Shaping a nanobody against ferrous iron transport protein A

A lone cysteine sits on a strand of ferrous iron transport protein A from Sphingobacterium, our target. The surface around it includes a histidine, several hydrophobic side chains, a loop carrying proline and leucine, and some positive charges. Our binder is a nanobody. All structures and outcomes here are computed rather than measured, so the effects on binding may be mistaken.

The target sequence is MQNNITLDKLKKGEKAIIHSFKSNELPAKFYELGFTPGTSIEIKHIAPLQGPMCVNIIQQDSLIAIRKKEANLILINKI

The starting nanobody is EVQLVESGGGVVQPGGSLRLSCAASGFTVSDYFMSWVRQAPGKGPEWVSSISPGSGFTLYADSVKGRFTISRDNSKNTLYLQMNSLRPEDTALYYCARDDEDENGRPSWVSSQGTLVTVSS

A model of the two together, with the target as the first chain:
Amino acid sequence: MQNNITLDKLKKGEKAIIHSFKSNELPAKFYELGFTPGTSIEIKHIAPLQGPMCVNIIQQDSLIAIRKKEANLILINKI
Amino acid sequence: EVQLVESGGGVVQPGGSLRLSCAASGFTVSDYFMSWVRQAPGKGPEWVSSISPGSGFTLYADSVKGRFTISRDNSKNTLYLQMNSLRPEDTALYYCARDDEDENGRPSWVSSQGTLVTVSS
């Protein structure tokens, strides 16, 4: 049903709006940091060799590291 | 010319410490996302740690959190990896990498040749 892509598919510099989550098992810390539907984000850096992604929460101008496994649980609309 | 030259590897006992250095030329270290990666004998390469440009936001693989510290010294244009509480499974070729784009704008990275760390009694 959903045609959205997951956060782990974004490239450095790309922006998106968080749409929904595949699972309720995303660590609570991400909800507390503002990883909620409607939040605008930008990929600032991607560590090599399947390392984590550095994501800026645009409205807060705050950087958060997220593992690609975790990012795969987050559905986004690319801007 | 962009170059990364690492040093500081060697043989150390379990529980010991080493500090790796990665001297950069041709670019300013603090302007780039910089990483340490390693490759253990007979295994594929593994990301270890990264430091972001500017603010210096740091990231670590779970296997090294609390034991390794990434840092840089802008006056020497050098990236460091302080490795404490070393274990035999930390034995690997360690090399540093700069986030880069290829000539078509695709993500890539430039790396050093590597320095060997051996943790054994």
């Amino acid at each position: 049903m959903q045609n959205n892509i997951t956060l782990d598919k974004l490239k450095k510099g790309e922006k998106a709006i968080i749409h929904s989550f595949k699972s309720n098992e995303l660590p609570a810390k991400f909800y507390e940091l503002g990883f909620t539907p409607g939040t605008s984000i930008e990929i600032k850096h991607i560590a090599p060799l399947q390392g984590p992604m550095c994501v800026n929460i645009i409205q807060q101008d705050s950087l958060i590291a997220i593992r690609k496994k975790e990012a795969n649980l987050i559905l986004i609309n690319k801007i | 010319e962009v170059q990364l030259v690492e040093s500081g590897g060697g043989v150390v006992q379990p529980g010991g410490s080493l500090r790796l250095s990665c001297a950069a030329s041709g670019f300013t270290v603090s302007d780039y996302f910089m990483s340490w990666v390693r490759q253990a004998p007979g295994k594929g390469p593994e990301w270890v740690s990264s430091i972001s440009p500017g603010s210096g936001f740091t990231l670590y693989a779970d296997s090294v959190k609390g034991r390794f510290t990434i840092s840089r010294d802008n006056s020497k244009n050098t990236l460091y990896l302080q490795m404490n509480s070393l274990r035999p499974e930390d034995t690997a070729l360690y090399y540093c990498a700069r986030d880069d784009e290829d000539e078509n704008g695709r993500p890539s990275w430039v790396s050093s040749q590597g320095t060997l760390v051996t943790v054994s009694s």

Numbering runs sequentially along each chain and follows no antibody scheme. In the starting model, the binder's Val37 and Pro45 lie against target Leu49, while its Trp47 covers target Ala47, Pro48, Gly51 and Pro52. Binder Asp62 and Asp99 form salt bridges with target Arg67 and Lys12, respectively. At each step, a script makes changes to the running best nanobody, and we compare the two.

What happens with Phe33Pro, Ser35Ile and Leu59Tyr? The design ranks lower than the start, which stays the running best. Phe33 originally rests on target His45, Ala47 and Cys54, Ser35 on target Pro48, and Leu59 on target Pro52 and Ala65. The variant cannot be placed reliably, so its contacts are unknown. Proline may cost both aromatic surface and backbone shape.

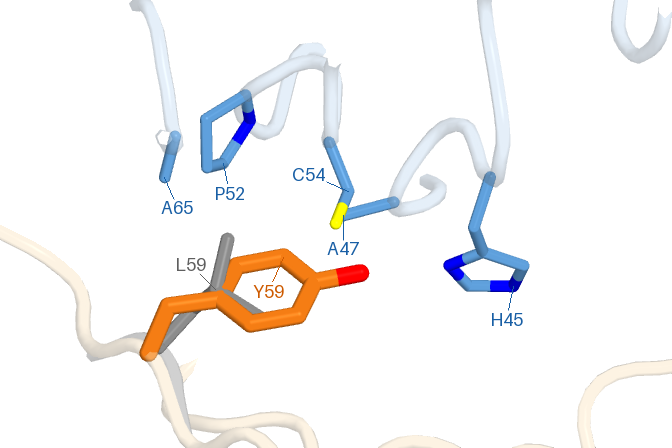
Leu59Tyr is shown with the old side chain gray, the new one orange, and target residues including Pro52 and Ala65 blue. Here and below, any dashes link polar atoms that lie close in one sampled model; the discussion ignores those that don't recur across predictions.

How do Phe57Tyr and Leu59Trp fare? Predicted affinity is lower. Phe57 starts on a hydrophobic patch of target Cys54, Leu63, Ile64 and Ala65, with the binder's Leu59 alongside. No dependable arrangement emerges for the variant, so we can only suspect that an added hydroxyl or a bulky indole fits this patch poorly.

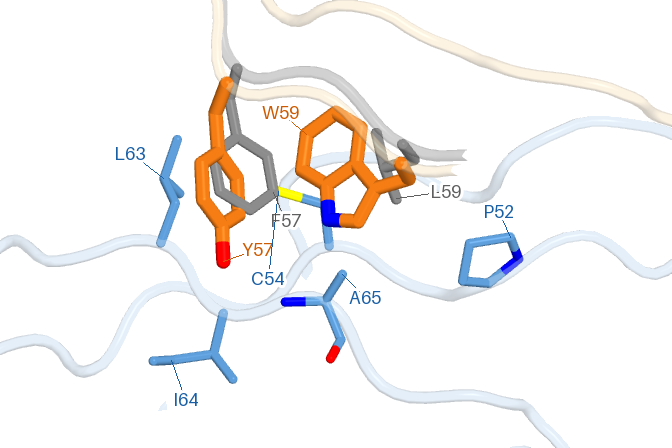
Leu59Trp and Phe57Tyr appear with target Pro52, Cys54, Leu63, Ile64 and Ala65.

What would you expect from Ser35Ala with Asp99Tyr? This pair ranks far lower. It trims the serine touching target Pro48 and removes the charge that pairs with target Lys12. The missing salt bridge is a plausible cause, but the new complex is too uncertain to check.

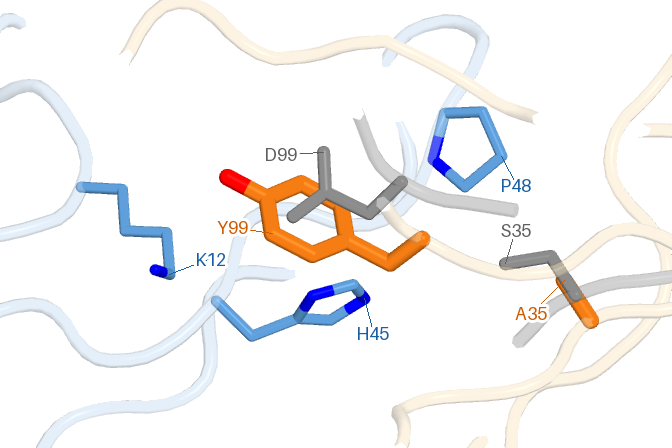
Asp99Tyr and Ser35Ala are drawn beside target Lys12, His45 and Pro48.

And Phe33Arg, Pro53Tyr and Phe57Tyr together? Predicted affinity is much lower, and the model finds no convincing fit. In the running best, Phe33 and Pro53 both touch target His45, while Phe57 covers the patch around target Leu63. A charge on this largely nonpolar surface, or crowding near the histidine, could be responsible.

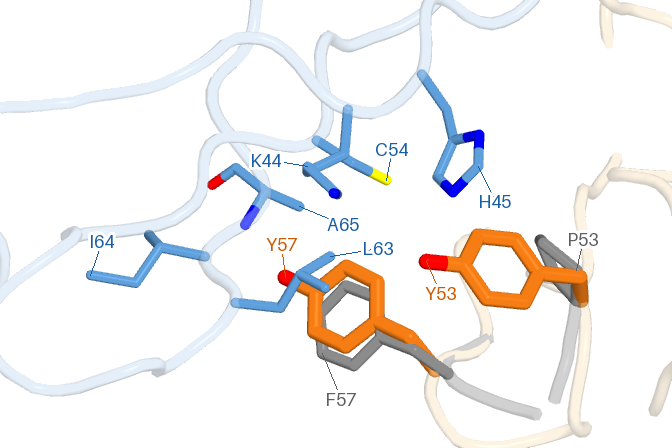
Phe57Tyr and Pro53Tyr are laid onto the earlier design's pose, near target His45, Cys54 and Leu63.

Where do Phe33Trp and Glu101Tyr take us? The design ranks higher and becomes the running best. Trp33 keeps the phenylalanine's contacts with target His45 and Cys54, though not Ala47. Glu101 has no steady partner, whereas Tyr101 lies against target Lys12 and His45 and hydrogen bonds to that histidine and to the backbone of target Ile46. A ring tipped with a hydroxyl seems well suited to a spot offering both packing surface and polar partners.

Elsewhere, binder Asp99 gives up its salt bridge and gains contact with target Pro48. The backbone of binder Asn104 now hydrogen bonds to target Lys11, binder Pro107 meets target Ile46, and binder Leu59 leaves target Ala65. The contacts point toward the tyrosine, but the changes arrive together, so neither can claim the gain alone.

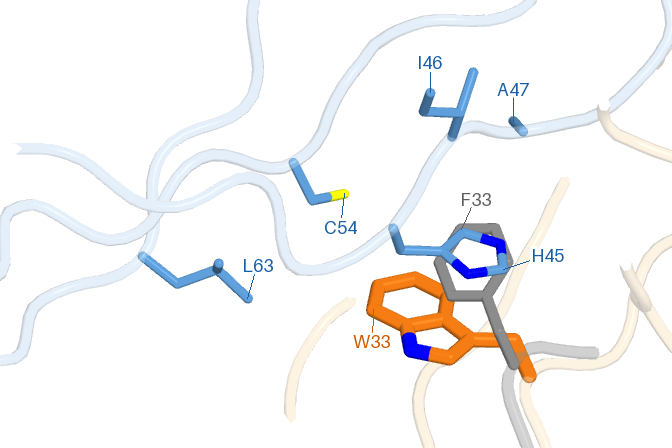
Phe33Trp is shown among target His45, Ile46, Ala47, Cys54 and Leu63.

What follows from Trp33Thr, Asp99Trp and Tyr101Glu? Predicted affinity is far lower. In the running best, each of the replaced residues touches target His45, and Asp99 and Tyr101 also hydrogen bond to it. The variant has no trustworthy placement, perhaps because so much of the histidine's surroundings is altered at once.

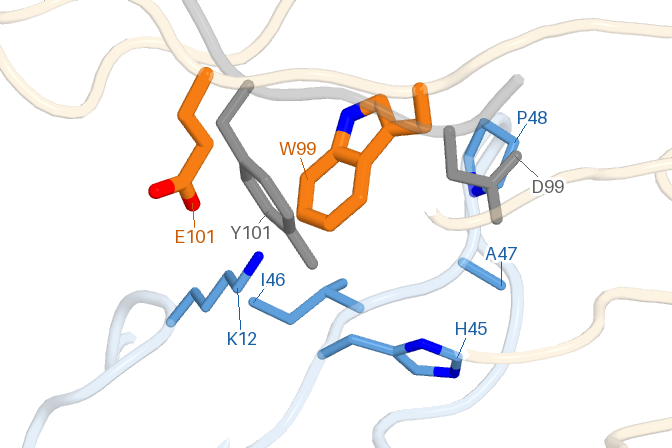
Asp99Trp and Tyr101Glu appear near target Lys12, His45, Ile46 and Pro48.

How about Ser50Met with Tyr101Phe? The result ranks lower. Ser50 only grazes target Ala47 and Pro48, while methionine settles against target His45 and Ala47. Phe101 keeps target Lys12 but loses the histidine contact and the tyrosine's hydrogen bonds. Binder Asp99 also stops packing against the histidine, and their hydrogen bond shifts to the backbone. The added packing apparently fails to make up for the disturbed polar network.

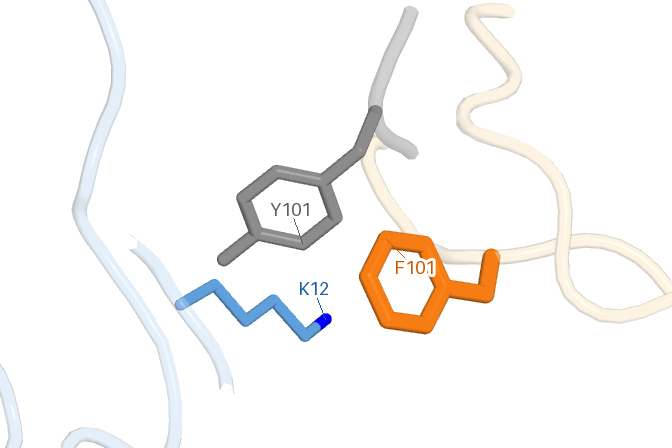
Tyr101Phe is drawn beside target Lys12, with the old binder laid onto the new pose.

What do Ser50Thr and Asp99Lys do? They lower predicted affinity. Threonine, like serine, hardly reaches the target. Lys99 still touches target His45 but leaves Pro48, and it hydrogen bonds to the backbone of target Ile46 instead of the histidine. Binder Tyr101 loses its hold on that histidine, and binder Asn104 its bond to target Lys11. The long lysine may be displacing its neighbours.

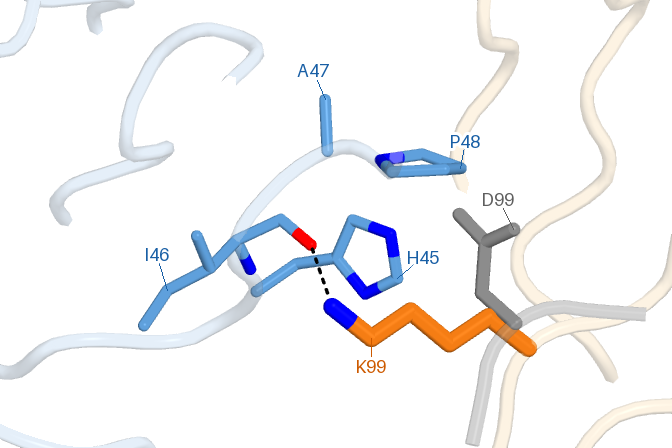
Asp99Lys is shown with target His45, Ile46, Ala47 and Pro48.

Where would you place Trp33Met with Ser50Gly? It ranks far below the running best. A flexible chain replaces the flat ring on target His45 and Cys54, and the lightly engaged serine loses its side chain. Both could loosen the binding surface, though without a credible model of the complex this remains a guess.

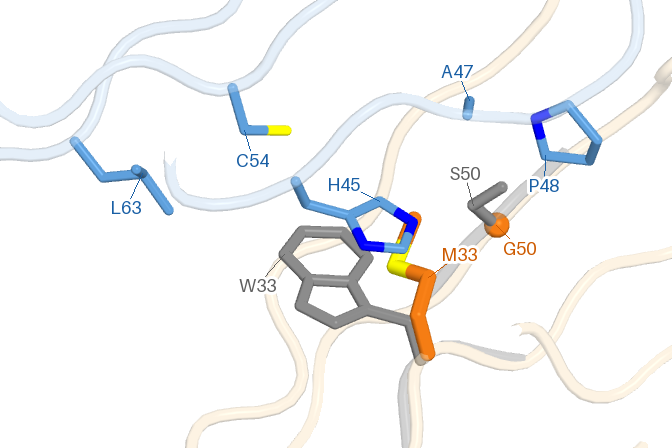
Trp33Met and Ser50Gly are overlaid on the earlier design's pose, beside target His45, Ala47, Pro48 and Cys54.

What comes of Arg106Asn, Ser108Thr and Trp109Phe? Predicted affinity is higher, and all three changes pass into the running best. Asn106 brushes target Lys11 and Thr108 brushes target Pro48, where their predecessors make no lasting contact. Phe109 sits on target Pro48 and Leu49 just as the tryptophan does, so a smaller ring seems sufficient for this nonpolar loop. Such small differences in contact do not really explain the gain.

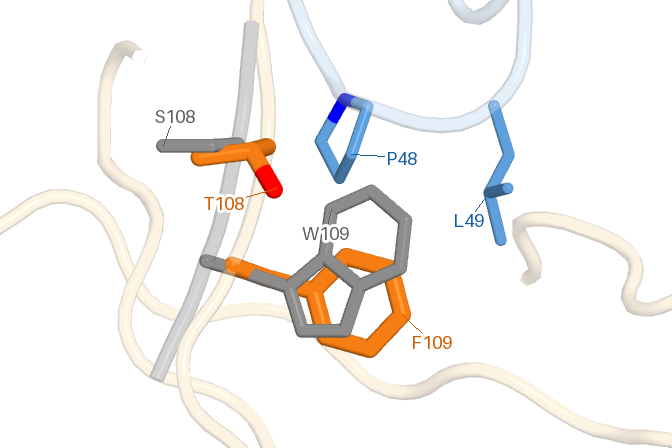
Trp109Phe and Ser108Thr appear with target Pro48 and Leu49.

How does the design respond to Tyr101Ala and Pro107Ile? It ranks much lower. Alanine scarcely reaches target Lys12 and loses the tyrosine's links to target His45 and Ile46. Ile107 touches target Pro48 where proline touches Ile46, and binder Phe109 comes off Pro48. The backbone bond from binder Asn104 goes too, suggesting that this long binder loop sits differently.

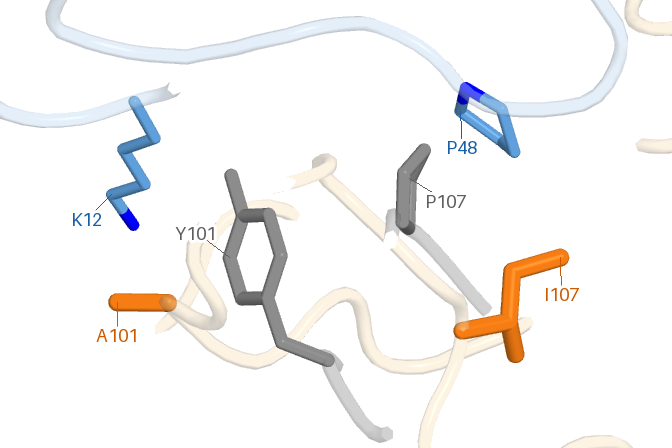
Tyr101Ala and Pro107Ile are shown near target Lys12 and Pro48, with the old binder laid onto the new pose.

What if the changes are Tyr101Phe and Phe109Leu? Predicted affinity falls a long way. Phe101 again retains only target Lys12, Leu109 holds target Pro48 but not Leu49, and binder Pro107 leaves target Ile46. Both steps with phenylalanine at 101 lose the same hydrogen bonds, which argues for the hydroxyl, although neither tests it alone.

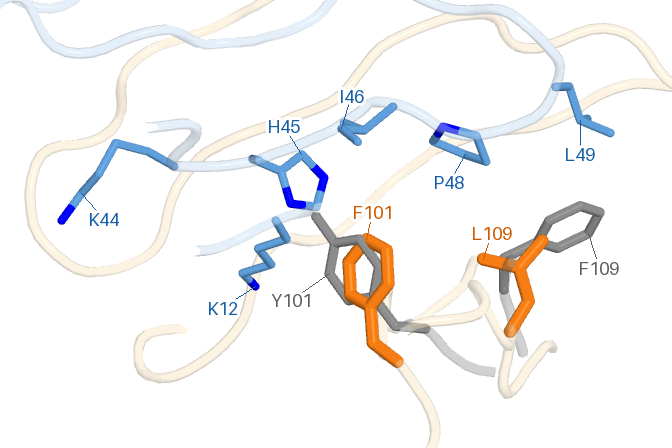
Tyr101Phe and Phe109Leu are drawn with target Lys12, His45, Ile46, Pro48 and Leu49.

What is the effect of Gly105Tyr with Asn106Trp? The variant ranks far lower. Both original residues skim target Lys11. Tyr105 finds no stable partner, while Trp106 reaches target Leu49. Binder Trp47 and Phe57 gain some packing, but binder Tyr101 loses its hydrogen bond to target His45, Asn104 its bond to target Lys11, and Pro107 its contact with target Ile46. Perhaps the loop needs glycine's flexibility, or cannot accommodate such large rings.

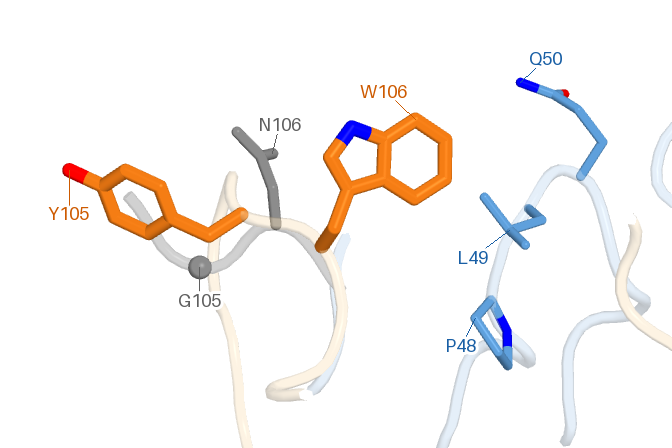
Gly105Tyr and Asn106Trp appear with target Pro48, Leu49 and Gln50, the old binder overlaid on the new pose.

How would Trp33Glu and Phe57Arg compare? Their predicted affinity is much lower. Glu33 touches target His45 but gives up Cys54. Arg57 exchanges packing against target Leu63 for a hydrogen bond to its backbone, and binder Trp47 loses target Pro48. Charged groups are costly to take out of water, and this hydrophobic patch probably offers little in return.

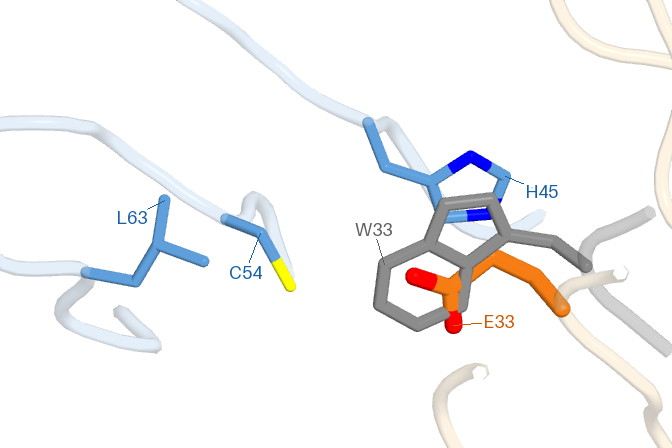
Trp33Glu is shown beside target His45, Cys54 and Leu63.

And what of Trp33Ser with Gly105Ala? This design ranks far lower. Serine touches target His45 and even hydrogen bonds to it, but lacks the tryptophan's contact with target Cys54. Ala105 presses on target Lys11, which glycine only skims. The new contacts may be worth less than a broad ring, or alanine may strain the loop.

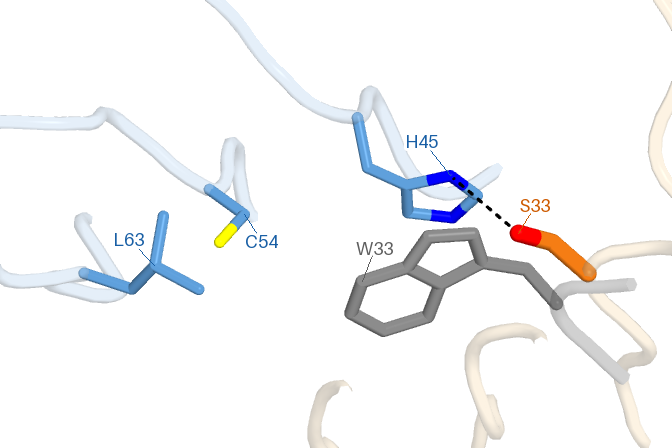
Trp33Ser is drawn with target His45, Cys54 and Leu63.

What do you make of Trp33Ile, Tyr101Asn and Pro107Asn? Predicted affinity drops steeply, and the binder's position becomes uncertain. The replaced rings lie against target Lys12, His45, Ile46 and Cys54 between them. Isoleucine and the asparagines presumably cannot cover that surface as well.

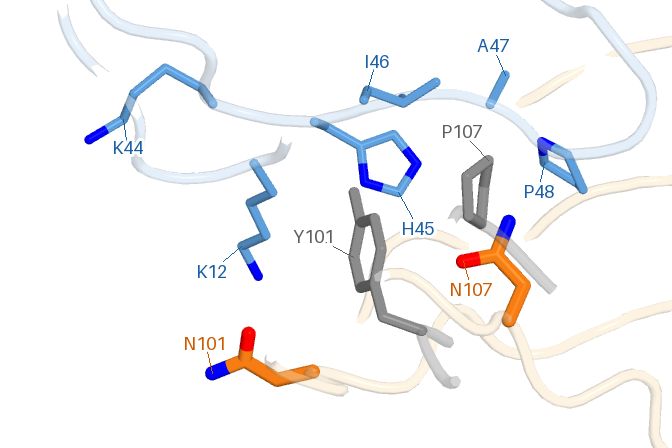
Tyr101Asn and Pro107Asn are laid onto the earlier design's pose, near target Lys12, His45 and Ile46.

Where do Trp33His, Ser50Ile and Thr108Phe land? They rank far below the running best. Histidine offers a smaller, more polar ring than the tryptophan on target His45 and Cys54. The other changes add bulk where Ser50 just reaches target Ala47 and Thr108 just reaches target Pro48. Crowding is possible, but there is no reliable complex in which to look for it.

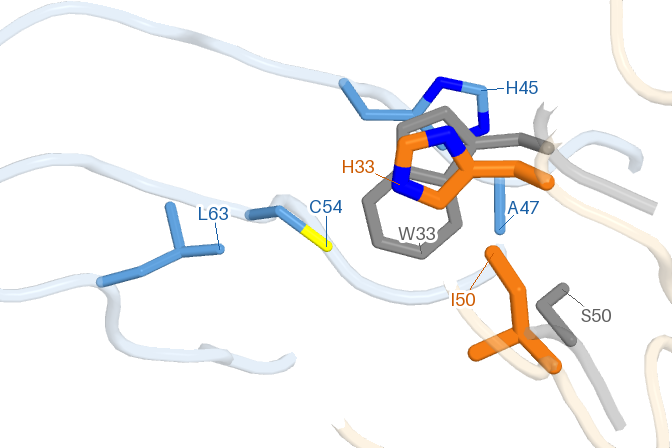
Trp33His and Ser50Ile appear among target His45, Ala47, Cys54 and Leu63.

How do Tyr101Glu and Phe109Leu turn out? Predicted affinity is far lower. Glu101 lies against target Lys12 and forms a salt bridge with it, but lacks the tyrosine's bonds to target His45 and Ile46. Leu109 again misses target Leu49, and binder Asn104 lets go of target Lys11. A matched charge does not appear to repay these losses.

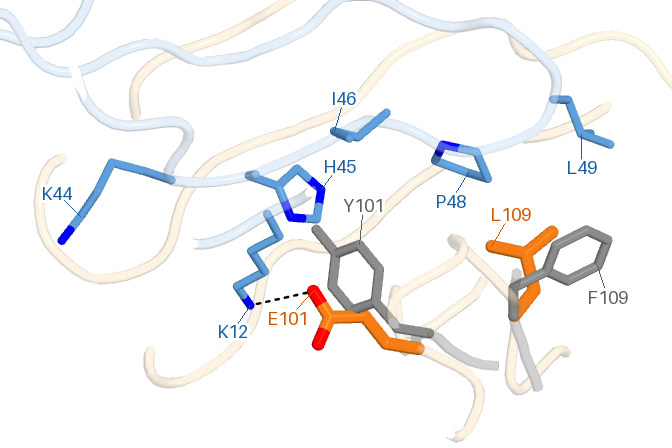
Tyr101Glu and Phe109Leu are shown with target Lys12, His45, Ile46, Pro48 and Leu49.

The best design overall therefore carries Phe33Trp, Glu101Tyr, Arg106Asn, Ser108Thr and Trp109Phe. It ranks far higher than the start, and its interface is predicted with moderate confidence.

Its sequence is EVQLVESGGGVVQPGGSLRLSCAASGFTVSDYWMSWVRQAPGKGPEWVSSISPGSGFTLYADSVKGRFTISRDNSKNTLYLQMNSLRPEDTALYYCARDDYDENGNPTFVSSQGTLVTVSS

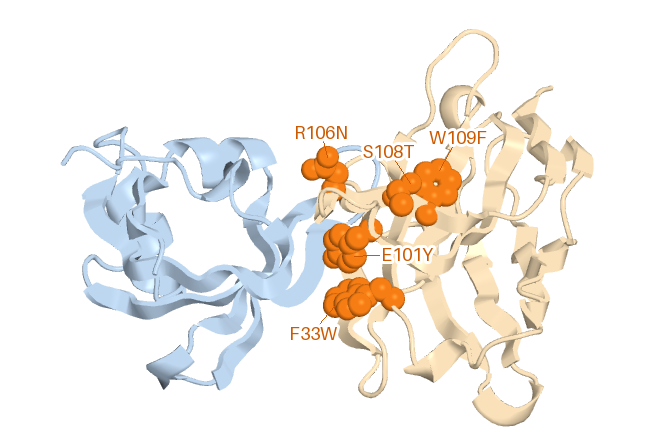
The whole final complex shows the target in pale blue and the binder in pale orange, with side chains that differ from the start as orange spheres.

So what does this target want from a binder? The predictions favor surrounding its His45 with rings and hydrogen bonds. On the binder, that means a broad aromatic at 33 that also reaches target Cys54, an aspartate at 99, and a tyrosine at 101 that lies along target Lys12 and bonds to both the histidine and the backbone of target Ile46. Because changes always come in groups here, each preference is an inference.

Around the target's Pro48 and Leu49, the models favor nonpolar cover from binder Val37, Pro45, Trp47 and an aromatic at 109. They also retain binder Phe57 on target Leu63, Pro107 on target Ile46, Asp62 paired with target Arg67, and the Asn104 backbone bonded to target Lys11.

The same predictions advise against small, flexible or charged replacements at binder position 33, giving up the tyrosine at 101, and adding bulk at 50, 59, 99 or 105. They give little reward for a new contact that comes at the expense of the network around the target's histidine.